The target is a vertebrate BMERB domain-containing protein, or possibly a single domain of it. Its binding site lies mostly on two helical stretches, where greasy side chains sit among charged ones.

Target sequence: AGLGKKDDPRLMQEWFKLVQEKNAMVRYESELMIFARELELEDRQSRLQQDLRERMAVDDAQKSEAELSEEKRILSEMLDVVEQRDSLVALLEEQRLREREEDRDIEAIMLSRGYTFNWT

Starting binder, a 117-residue nanobody: QVQLVESGGGLVQSGDSLRLSCTASGRVSNYYMSGWYRQAPGKRRELVADILRVRSIRYADSVKGRFTISRDNTKDTVYLQMNSLKPEDTAVYYCNALNLRDLTHYWGKGTQVTVSS

Predicted complex (target, then binder):
Amino acid sequence: AGLGKKDDPRLMQEWFKLVQEKNAMVRYESELMIFARELELEDRQSRLQQDLRERMAVDDAQKSEAELSEEKRILSEMLDVVEQRDSLVALLEEQRLREREEDRDIEAIMLSRGYTFNWT
Amino acid sequence: QVQLVESGGGLVQSGDSLRLSCTASGRVSNYYMSGWYRQAPGKRRELVADILRVRSIRYADSVKGRFTISRDNTKDTVYLQMNSLKPEDTAVYYCNALNLRDLTHYWGKGTQVTVSS
């Protein structure tokens, strides 16, 4: 809002650098949180798959009704985990699109003032 | 109703390679987990490899580094590339598919793999 009022190239470069640093930190933290949740979900899925592997070693004709019911419960839990992992992928893509829009907005401000910049 | 048809089994020498294919009759969703199991005479059926979408791949310890599972969704086909085969890999290999949306699973009829020393 007040950036163009001073027309000091050094202040604009410092502002841009600070914005880039802030954005990088926020984005890094967000990616770490998504990554941590993904690791947790992958661990849950791995445990469920291991349980299913043992159960699949037994022919269905040899399984009690209770065992078949428990398998359905495990499969339902696996579906829930897969859906949550899909949601994290969608969240990450949405965040990347938002990040690109933010970068384009900053670029437009700098270009409108006659500056150039380096995305590092 | 999904039917699974395995192919590619046979008799080979120790050290040889084989590629197994499992083709589904009917479209399977991306929510299917596809896998290969094997059963040698007198032994339990055991997992060899499974894949849920191309990113979620698991292998039995005894085949890691030698076997590779892959999926071609355009052909509804799952492959098992078996390299450096050993006599202890001798078994009937079964394709398995899980549909997580309706909580059902399907088995193929199996294909024999025999590895001579």

The site runs from target Gln45 to Val82, with a short loop between the helices. Numbering is sequential along each chain, with no antibody scheme. All structures and binding outcomes here come from computer prediction, not experiment.

Each mutant makes two mutations in the parent sequence, meaning the best binder so far. CDR1, CDR2 and CDR3 are the binder's recognition loops.

## Mutant 1

Q: True or false: arginine 58 to tryptophan, with histidine 105 to tyrosine, is predicted to favor binding.

A: True, by a wide margin. In CDR2, Arg58 puts a positive charge beside target Arg53, while Trp58 packs there without that repulsion. In CDR3, His105 touches target Met56 and hydrogen-bonds to Asp60. The longer Tyr105 keeps both contacts and adds hydrogen bonds to target Lys63 and Glu71. Either change could explain the gain, and both enter the parent sequence.

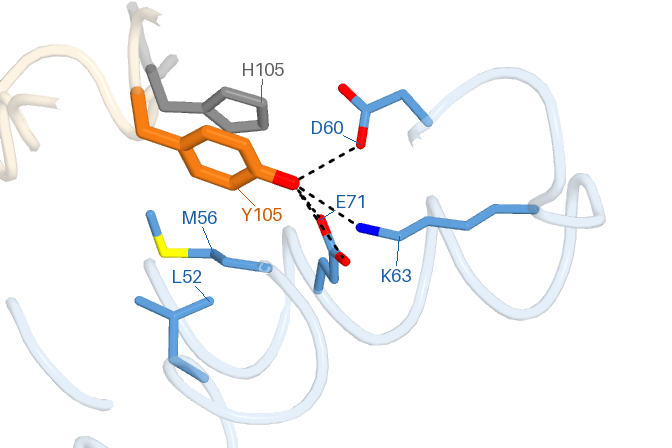
Histidine 105 to tyrosine near target Met56, Asp60, Lys63 and Glu71, with the old side chain gray, the new one orange and the target blue. Throughout, dashed lines are the polar contacts of just the one model drawn; a bond that most other predictions lack is treated as absent in the text.

## Mutant 2

Q: Suppose I order leucine 52 to tyrosine with threonine 104 to lysine. Is predicted binding better or worse?

A: Much worse. In the parent sequence, binder Leu52 (CDR2) rests on target Gln49, and Thr104 (CDR3) grazes target Lys72 and Leu75. Added bulk or a positive charge near Lys72 might hurt, but the mutant has no reliable pose to check.

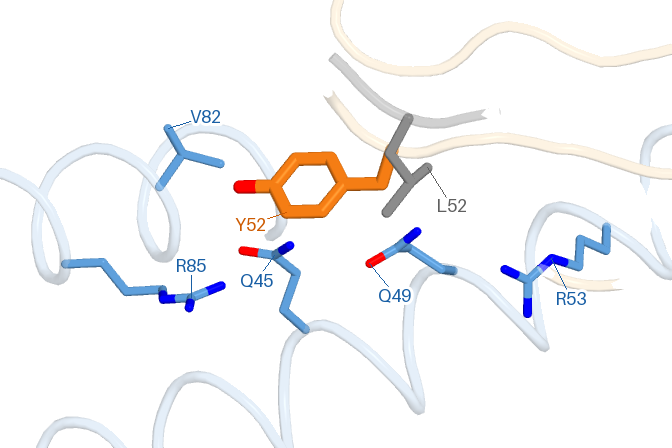
Leucine 52 to tyrosine near target Gln45, Gln49 and Arg53.

## Mutant 3

Q: How does predicted binding shift, if at all, with valine 54 to aspartate and leucine 98 to valine?

A: It shifts upward. Binder position 54, in CDR2, makes no lasting contact either way. In CDR3, Leu98 lies against target Leu75, whereas the shorter Val98 meets target Leu52 and Met56. A snugger hydrophobic fit is plausible, though neither mutation is tested alone. Both join the parent sequence.

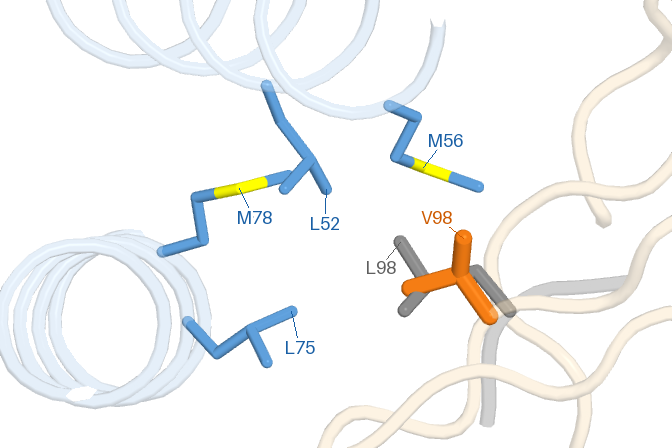
Leucine 98 to valine near target Leu52, Met56 and Leu75.

## Mutant 4

Q: True or false: tyrosine 31 to leucine, with arginine 101 to lysine, is expected to favor binding.

A: False; predicted binding is about the same, so the parent sequence stays. Binder position 31 (CDR1) has no steady contact before or after, and Lys101 (CDR3) merely brushes target Leu79, which Arg101 does not hold either.

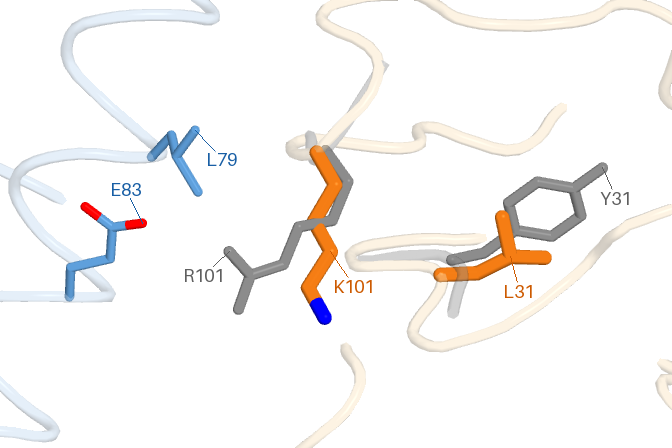
Arginine 101 to lysine and tyrosine 31 to leucine near target Leu79 and Glu83.

## Mutant 5

Q: If I order aspartate 50 to tyrosine with leucine 103 to aspartate, should I expect better or worse binding?

A: Far worse, with no dependable pose predicted. The mutant gives up the salt bridge between Asp50 (CDR2) and target Arg53. It also puts a charge where Leu103 (CDR3) covers target Leu75, Ser76 and Leu79, a mostly greasy patch. Either could be costly.

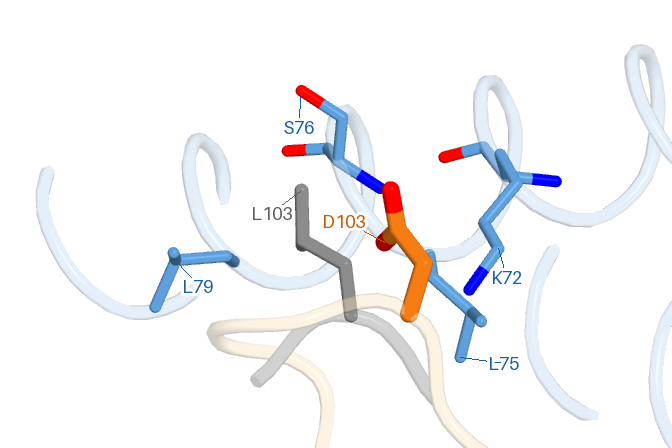
Leucine 103 to aspartate, overlaid on the parent pose, near target Lys72, Leu75, Ser76 and Leu79.

## Mutant 6

Q: Can you tell me how computed binding shifts with serine 34 to threonine and aspartate 102 to serine?

A: It hardly moves. These binder positions, in CDR1 and CDR3, make no sustained contact with the target in either form. Neither mutation is kept.

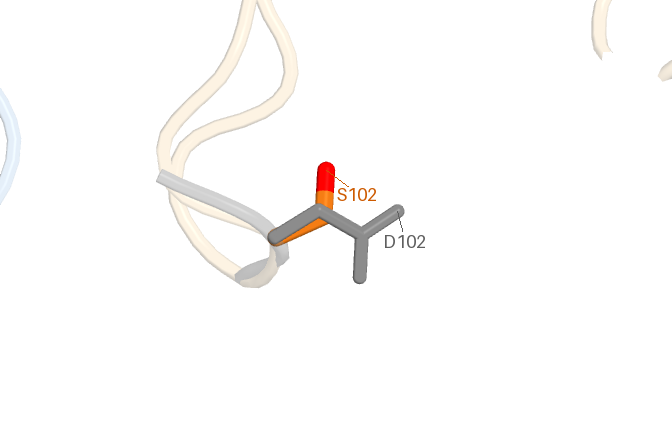
Aspartate 102 to serine, with no target residue close enough to draw.

## Mutant 7

Q: True or false: tyrosine 32 to glutamate, with leucine 100 to phenylalanine, favors binding in the model.

A: False; predicted binding weakens. Tyr32 (CDR1) hydrogen-bonds to target Gln45 and Gln49 and leans on Met78 and Val82, all of which Glu32 loses. Phe100 (CDR3) keeps leucine's contacts with target Leu75, Met78 and Leu79 and adds Val82, but the extra reach brings no net benefit.

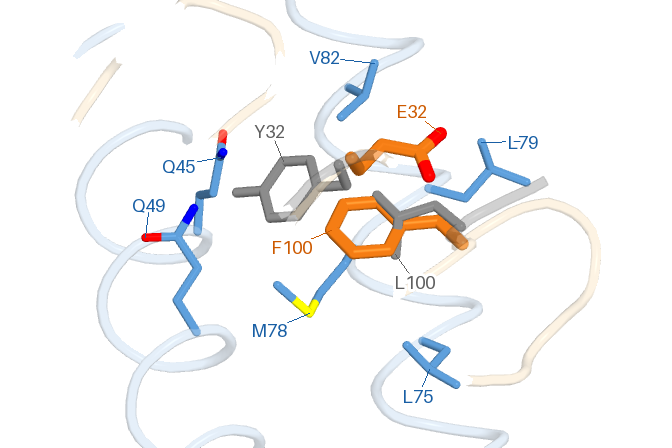
Leucine 100 to phenylalanine and tyrosine 32 to glutamate near target Gln45, Gln49, Met78 and Val82.

## Mutant 8

Q: I'm weighing leucine 52 to phenylalanine with threonine 104 to glycine. Is it predicted to bind better or worse?

A: Worse. Phe52 presses on target Gln49 and Arg53, which the binder's leucine now only skims, while Gly104, like threonine, just grazes target Lys72 and Leu75. The contacts don't explain the drop, though glycine may loosen CDR3.

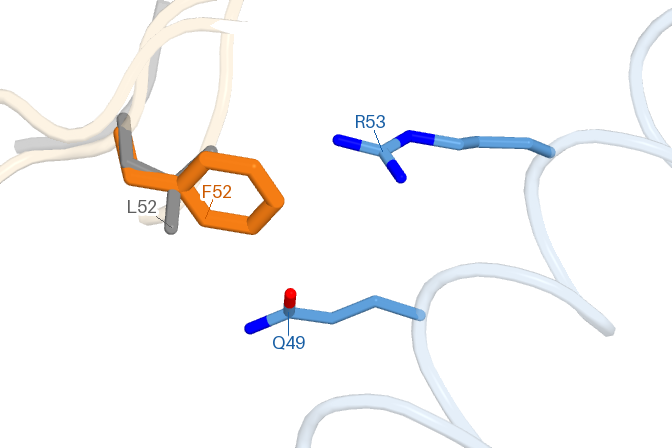
Leucine 52 to phenylalanine near target Gln49 and Arg53.

## Mutant 9

Q: Which way does predicted binding move with tyrosine 32 to leucine and aspartate 50 to serine?

A: Sharply downward. Leu32 finds target Met78, Leu79 and Val82 but cannot make tyrosine's hydrogen bonds. The uncharged Ser50 loses the salt bridge to target Arg53, and the binder's framework Tyr37 lets go of that arginine's backbone. The lost polar contacts probably matter.

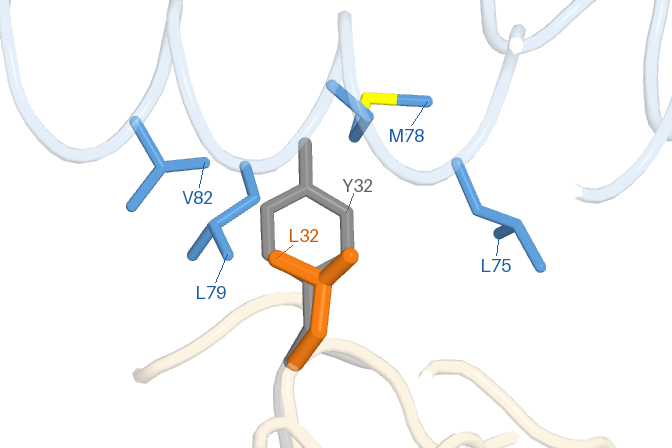
Tyrosine 32 to leucine, with the old binder overlaid on the new pose, near target Met78, Leu79 and Val82.

## Mutant 10

Q: True or false: leucine 103 to phenylalanine, with tyrosine 105 to phenylalanine, is predicted to favor binding.

A: False; it is strongly disfavored, and no trustworthy pose emerges. Phe105 lacks the hydroxyl of Tyr105, a residue that hydrogen-bonds to target Asp60, Lys63 and Glu71. Phe103 may also fit poorly where leucine lies on target Leu75 and Leu79.

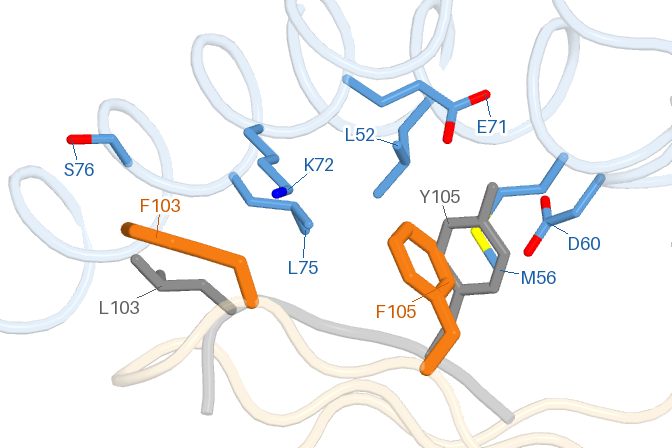
Tyrosine 105 to phenylalanine and leucine 103 to phenylalanine near target Asp60, Glu71, Lys72 and Leu75.

## Mutant 11

Q: Say I order aspartate 50 to glutamate with leucine 100 to tyrosine. Is modelled binding better or worse?

A: Much worse. Glu50 keeps the salt bridge to target Arg53, but binder Tyr37 loses its hydrogen bond there, perhaps because the longer acid changes the spacing. Tyr100 holds target Leu79 but gives up leucine's contacts with Leu75 and Met78.

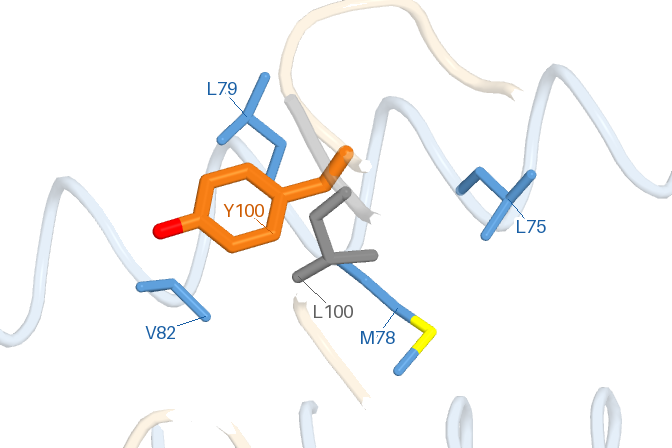
Leucine 100 to tyrosine near target Leu75, Met78 and Leu79.

## Mutant 12

Q: How does predicted binding shift, if at all, with tyrosine 32 to asparagine and asparagine 96 to aspartate?

A: It stays about level, and the parent sequence stands. Asn32 trades tyrosine's broad contacts for a light touch on target Val82. Meanwhile, Asp96 (CDR3) stays against target Met56 and gains a salt bridge to Arg53, and binder Met33 picks up target Gln49 and Met78. These gains may offset the loss.

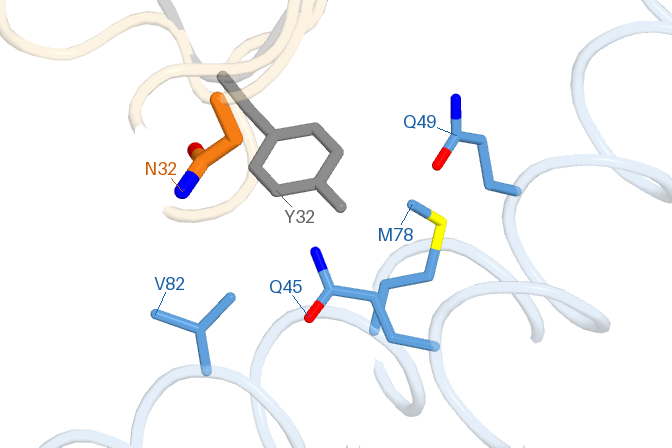
Tyrosine 32 to asparagine near target Gln45, Gln49, Met78 and Val82.

## Mutant 13

Q: True or false: valine 98 to glycine, with threonine 104 to valine, is expected to favor binding.

A: False; predicted binding falls steeply. With no side chain, Gly98 abandons target Leu52 and Met56, likely leaving a gap. Val104 stays peripheral, like threonine, but neighboring Leu103 loses its backbone hydrogen bond to target Lys72.

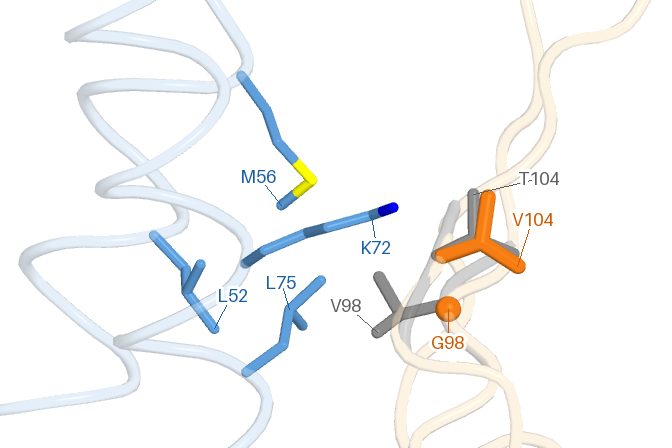
Valine 98 to glycine and threonine 104 to valine near target Leu52, Met56, Lys72 and Leu75.

## Mutant 14

Q: If I order tyrosine 32 to histidine with leucine 103 to phenylalanine, is predicted binding better or worse?

A: Far worse. His32 loses tyrosine's contacts and only brushes target Leu79. Phe103 lies on target Lys72, Leu75 and Ser76 but lacks leucine's contact with Leu79 and its backbone hydrogen bond to Lys72. Staying hydrophobic may not be enough here.

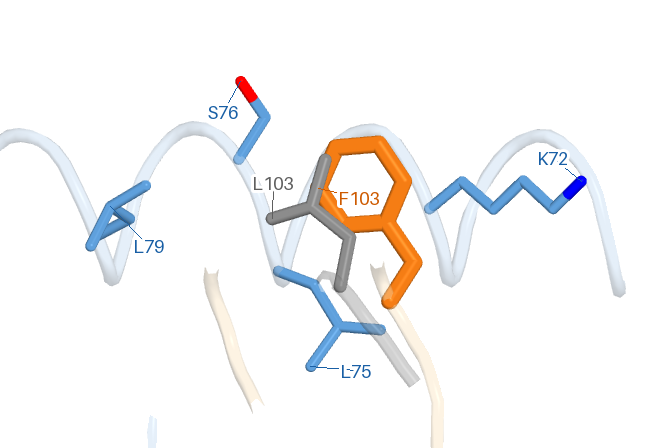
Leucine 103 to phenylalanine near target Lys72, Leu75, Ser76 and Leu79.

## Mutant 15

Q: Could you tell me how computed binding shifts with leucine 52 to valine and tyrosine 105 to glutamine?

A: It drops a long way. Val52 settles on target Gln49, which leucine only skims. Gln105 retains the hydrogen bond to target Glu71 but loses those to Asp60 and Lys63, along with the ring's packing on target Leu52 and Met56. Binder Tyr32 also loses its hydrogen bonds.

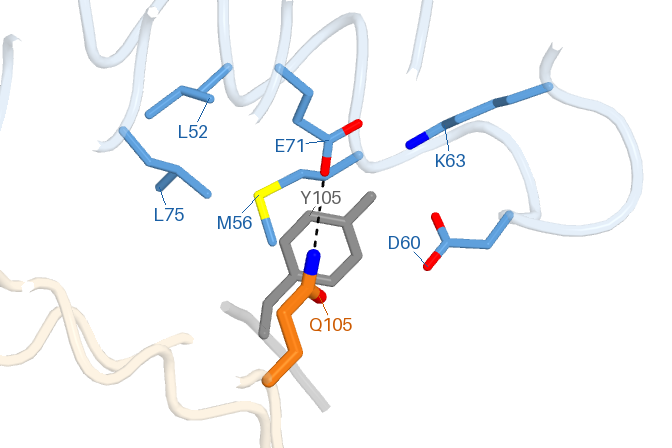
Tyrosine 105 to glutamine near target Met56, Asp60, Lys63 and Glu71.

## Mutant 16

Q: True or false: aspartate 50 to tyrosine, with leucine 103 to threonine, favors binding in the model.

A: False; predicted binding is much weaker. Tyr50 stacks against target Arg53 and hydrogen-bonds to it, but offers no opposite charge. Thr103 adds a hydrogen bond to target Lys72 yet falls short of Leu79. The new bonds seem a poor trade for a salt bridge and hydrophobic cover.

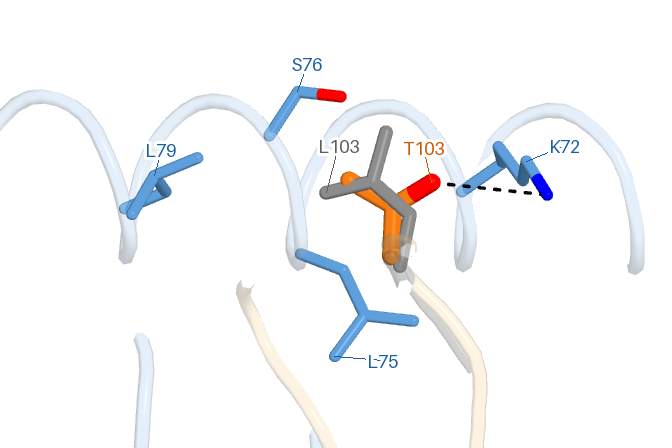
Leucine 103 to threonine near target Lys72, Leu75 and Leu79.

## Mutant 17

Q: I'm considering tyrosine 32 to serine with tyrosine 105 to alanine. Should I expect better or worse binding?

A: Much worse, the prediction says. Ser32 holds nothing steadily, and Ala105 scarcely reaches target Met56. The binder slides into a different pose, plausibly because both rings and their hydrogen bonds are gone.

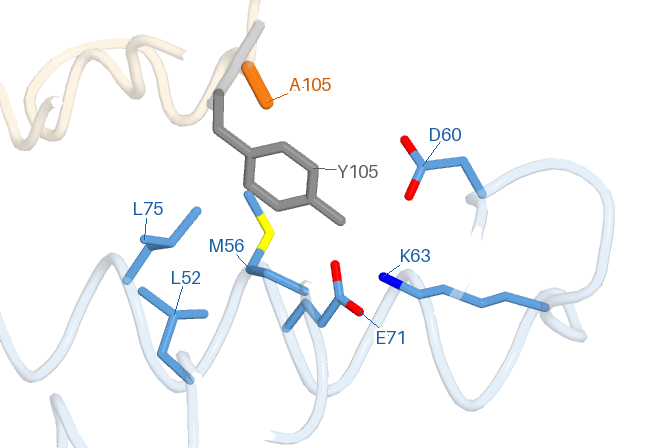
Tyrosine 105 to alanine near target Met56, Asp60, Lys63 and Glu71.

## Mutant 18

Q: Which way does predicted binding move with leucine 100 to methionine and leucine 103 to aspartate?

A: Steeply downward. Met100 keeps target Leu79 and reaches Val82 but leaves Leu75 and Met78. Asp103 retains only target Leu79. Neither now covers target Leu75, and a carboxylate likely suits this greasy surface poorly.

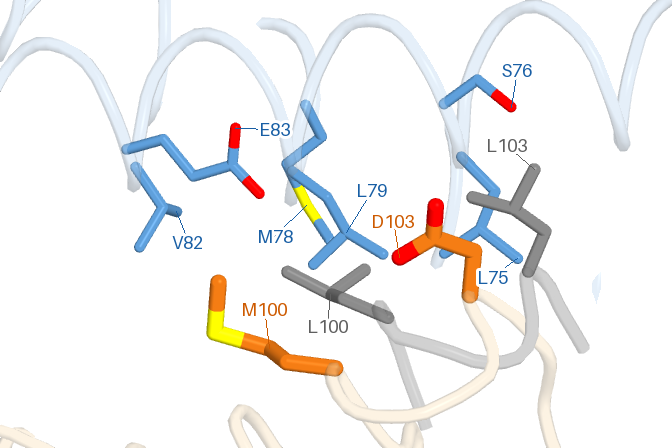
Leucine 100 to methionine and leucine 103 to aspartate near target Leu75, Met78, Leu79 and Val82.

## Mutant 19

Q: True or false: aspartate 50 to serine, with valine 98 to methionine, is predicted to favor binding.

A: False; it is heavily disfavored. Ser50 forfeits the salt bridge to target Arg53. The longer Met98 keeps target Leu52 but swaps Met56 for Leu75, the residue leucine contacts from this position. Either change could contribute.

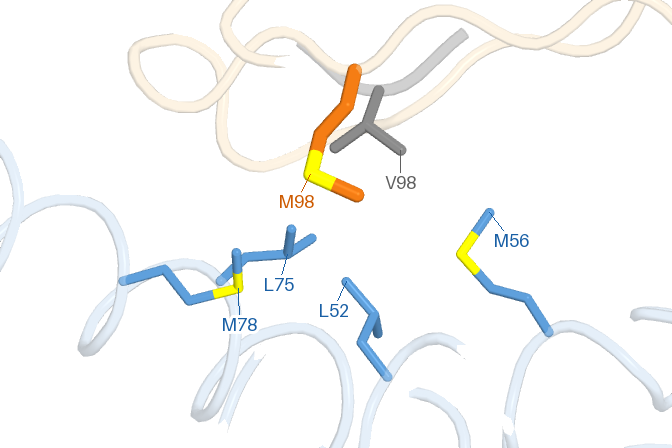
Valine 98 to methionine near target Leu52, Met56 and Leu75.

## What this target wants

The best design is mutant 3, carrying Asp54, Trp58, Val98 and Tyr105. It is predicted to bind far better than the starting nanobody, with moderate confidence in its interface.

Final sequence: QVQLVESGGGLVQSGDSLRLSCTASGRVSNYYMSGWYRQAPGKRRELVADILRDRSIWYADSVKGRFTISRDNTKDTVYLQMNSLKPEDTAVYYCNAVNLRDLTYYWGKGTQVTVSS

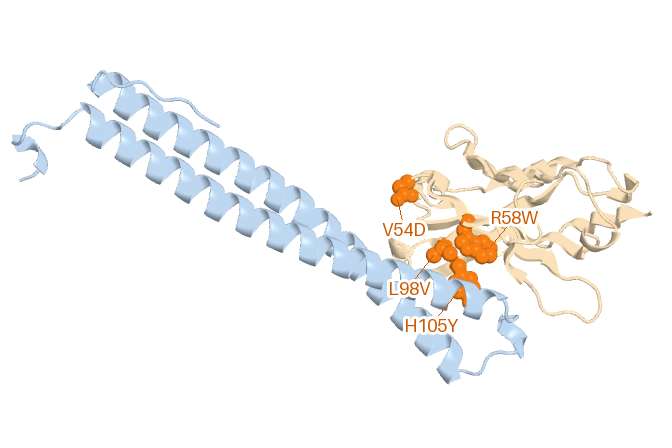
The final complex, with the target pale blue, the binder pale orange and side chains that differ from the start as orange spheres.

Since mutations come in pairs, preferences at single positions are inferences. Around target Arg53, the predictions favor a short acid at binder position 50 and tryptophan over arginine at 58. Every mutant replacing Asp50 fares much worse, even with glutamate.

On the target's greasy surface, they favor branched aliphatic side chains in CDR3: Val98 against target Leu52 and Met56, and Leu100 and Leu103 over target Leu75 and Leu79. Binder Tyr105 appears to need both ring and hydroxyl to span target Met56 and the charged Asp60, Lys63 and Glu71. Framework Tyr37 and Trp107 add packing on target Met56.

Binder Tyr32 suits target Gln45, Gln49, Met78 and Val82, although asparagine is tolerated there alongside Asp96. Binder positions 31, 34, 101 and 102 accept the substitutions tried, while no mutant changing 52 or 104 helps. Above all, the predictions favor avoiding positive charge beside target Arg53, polar or aromatic replacements for the CDR3 leucines, glycine at binder position 98 and the loss of tyrosine at 105.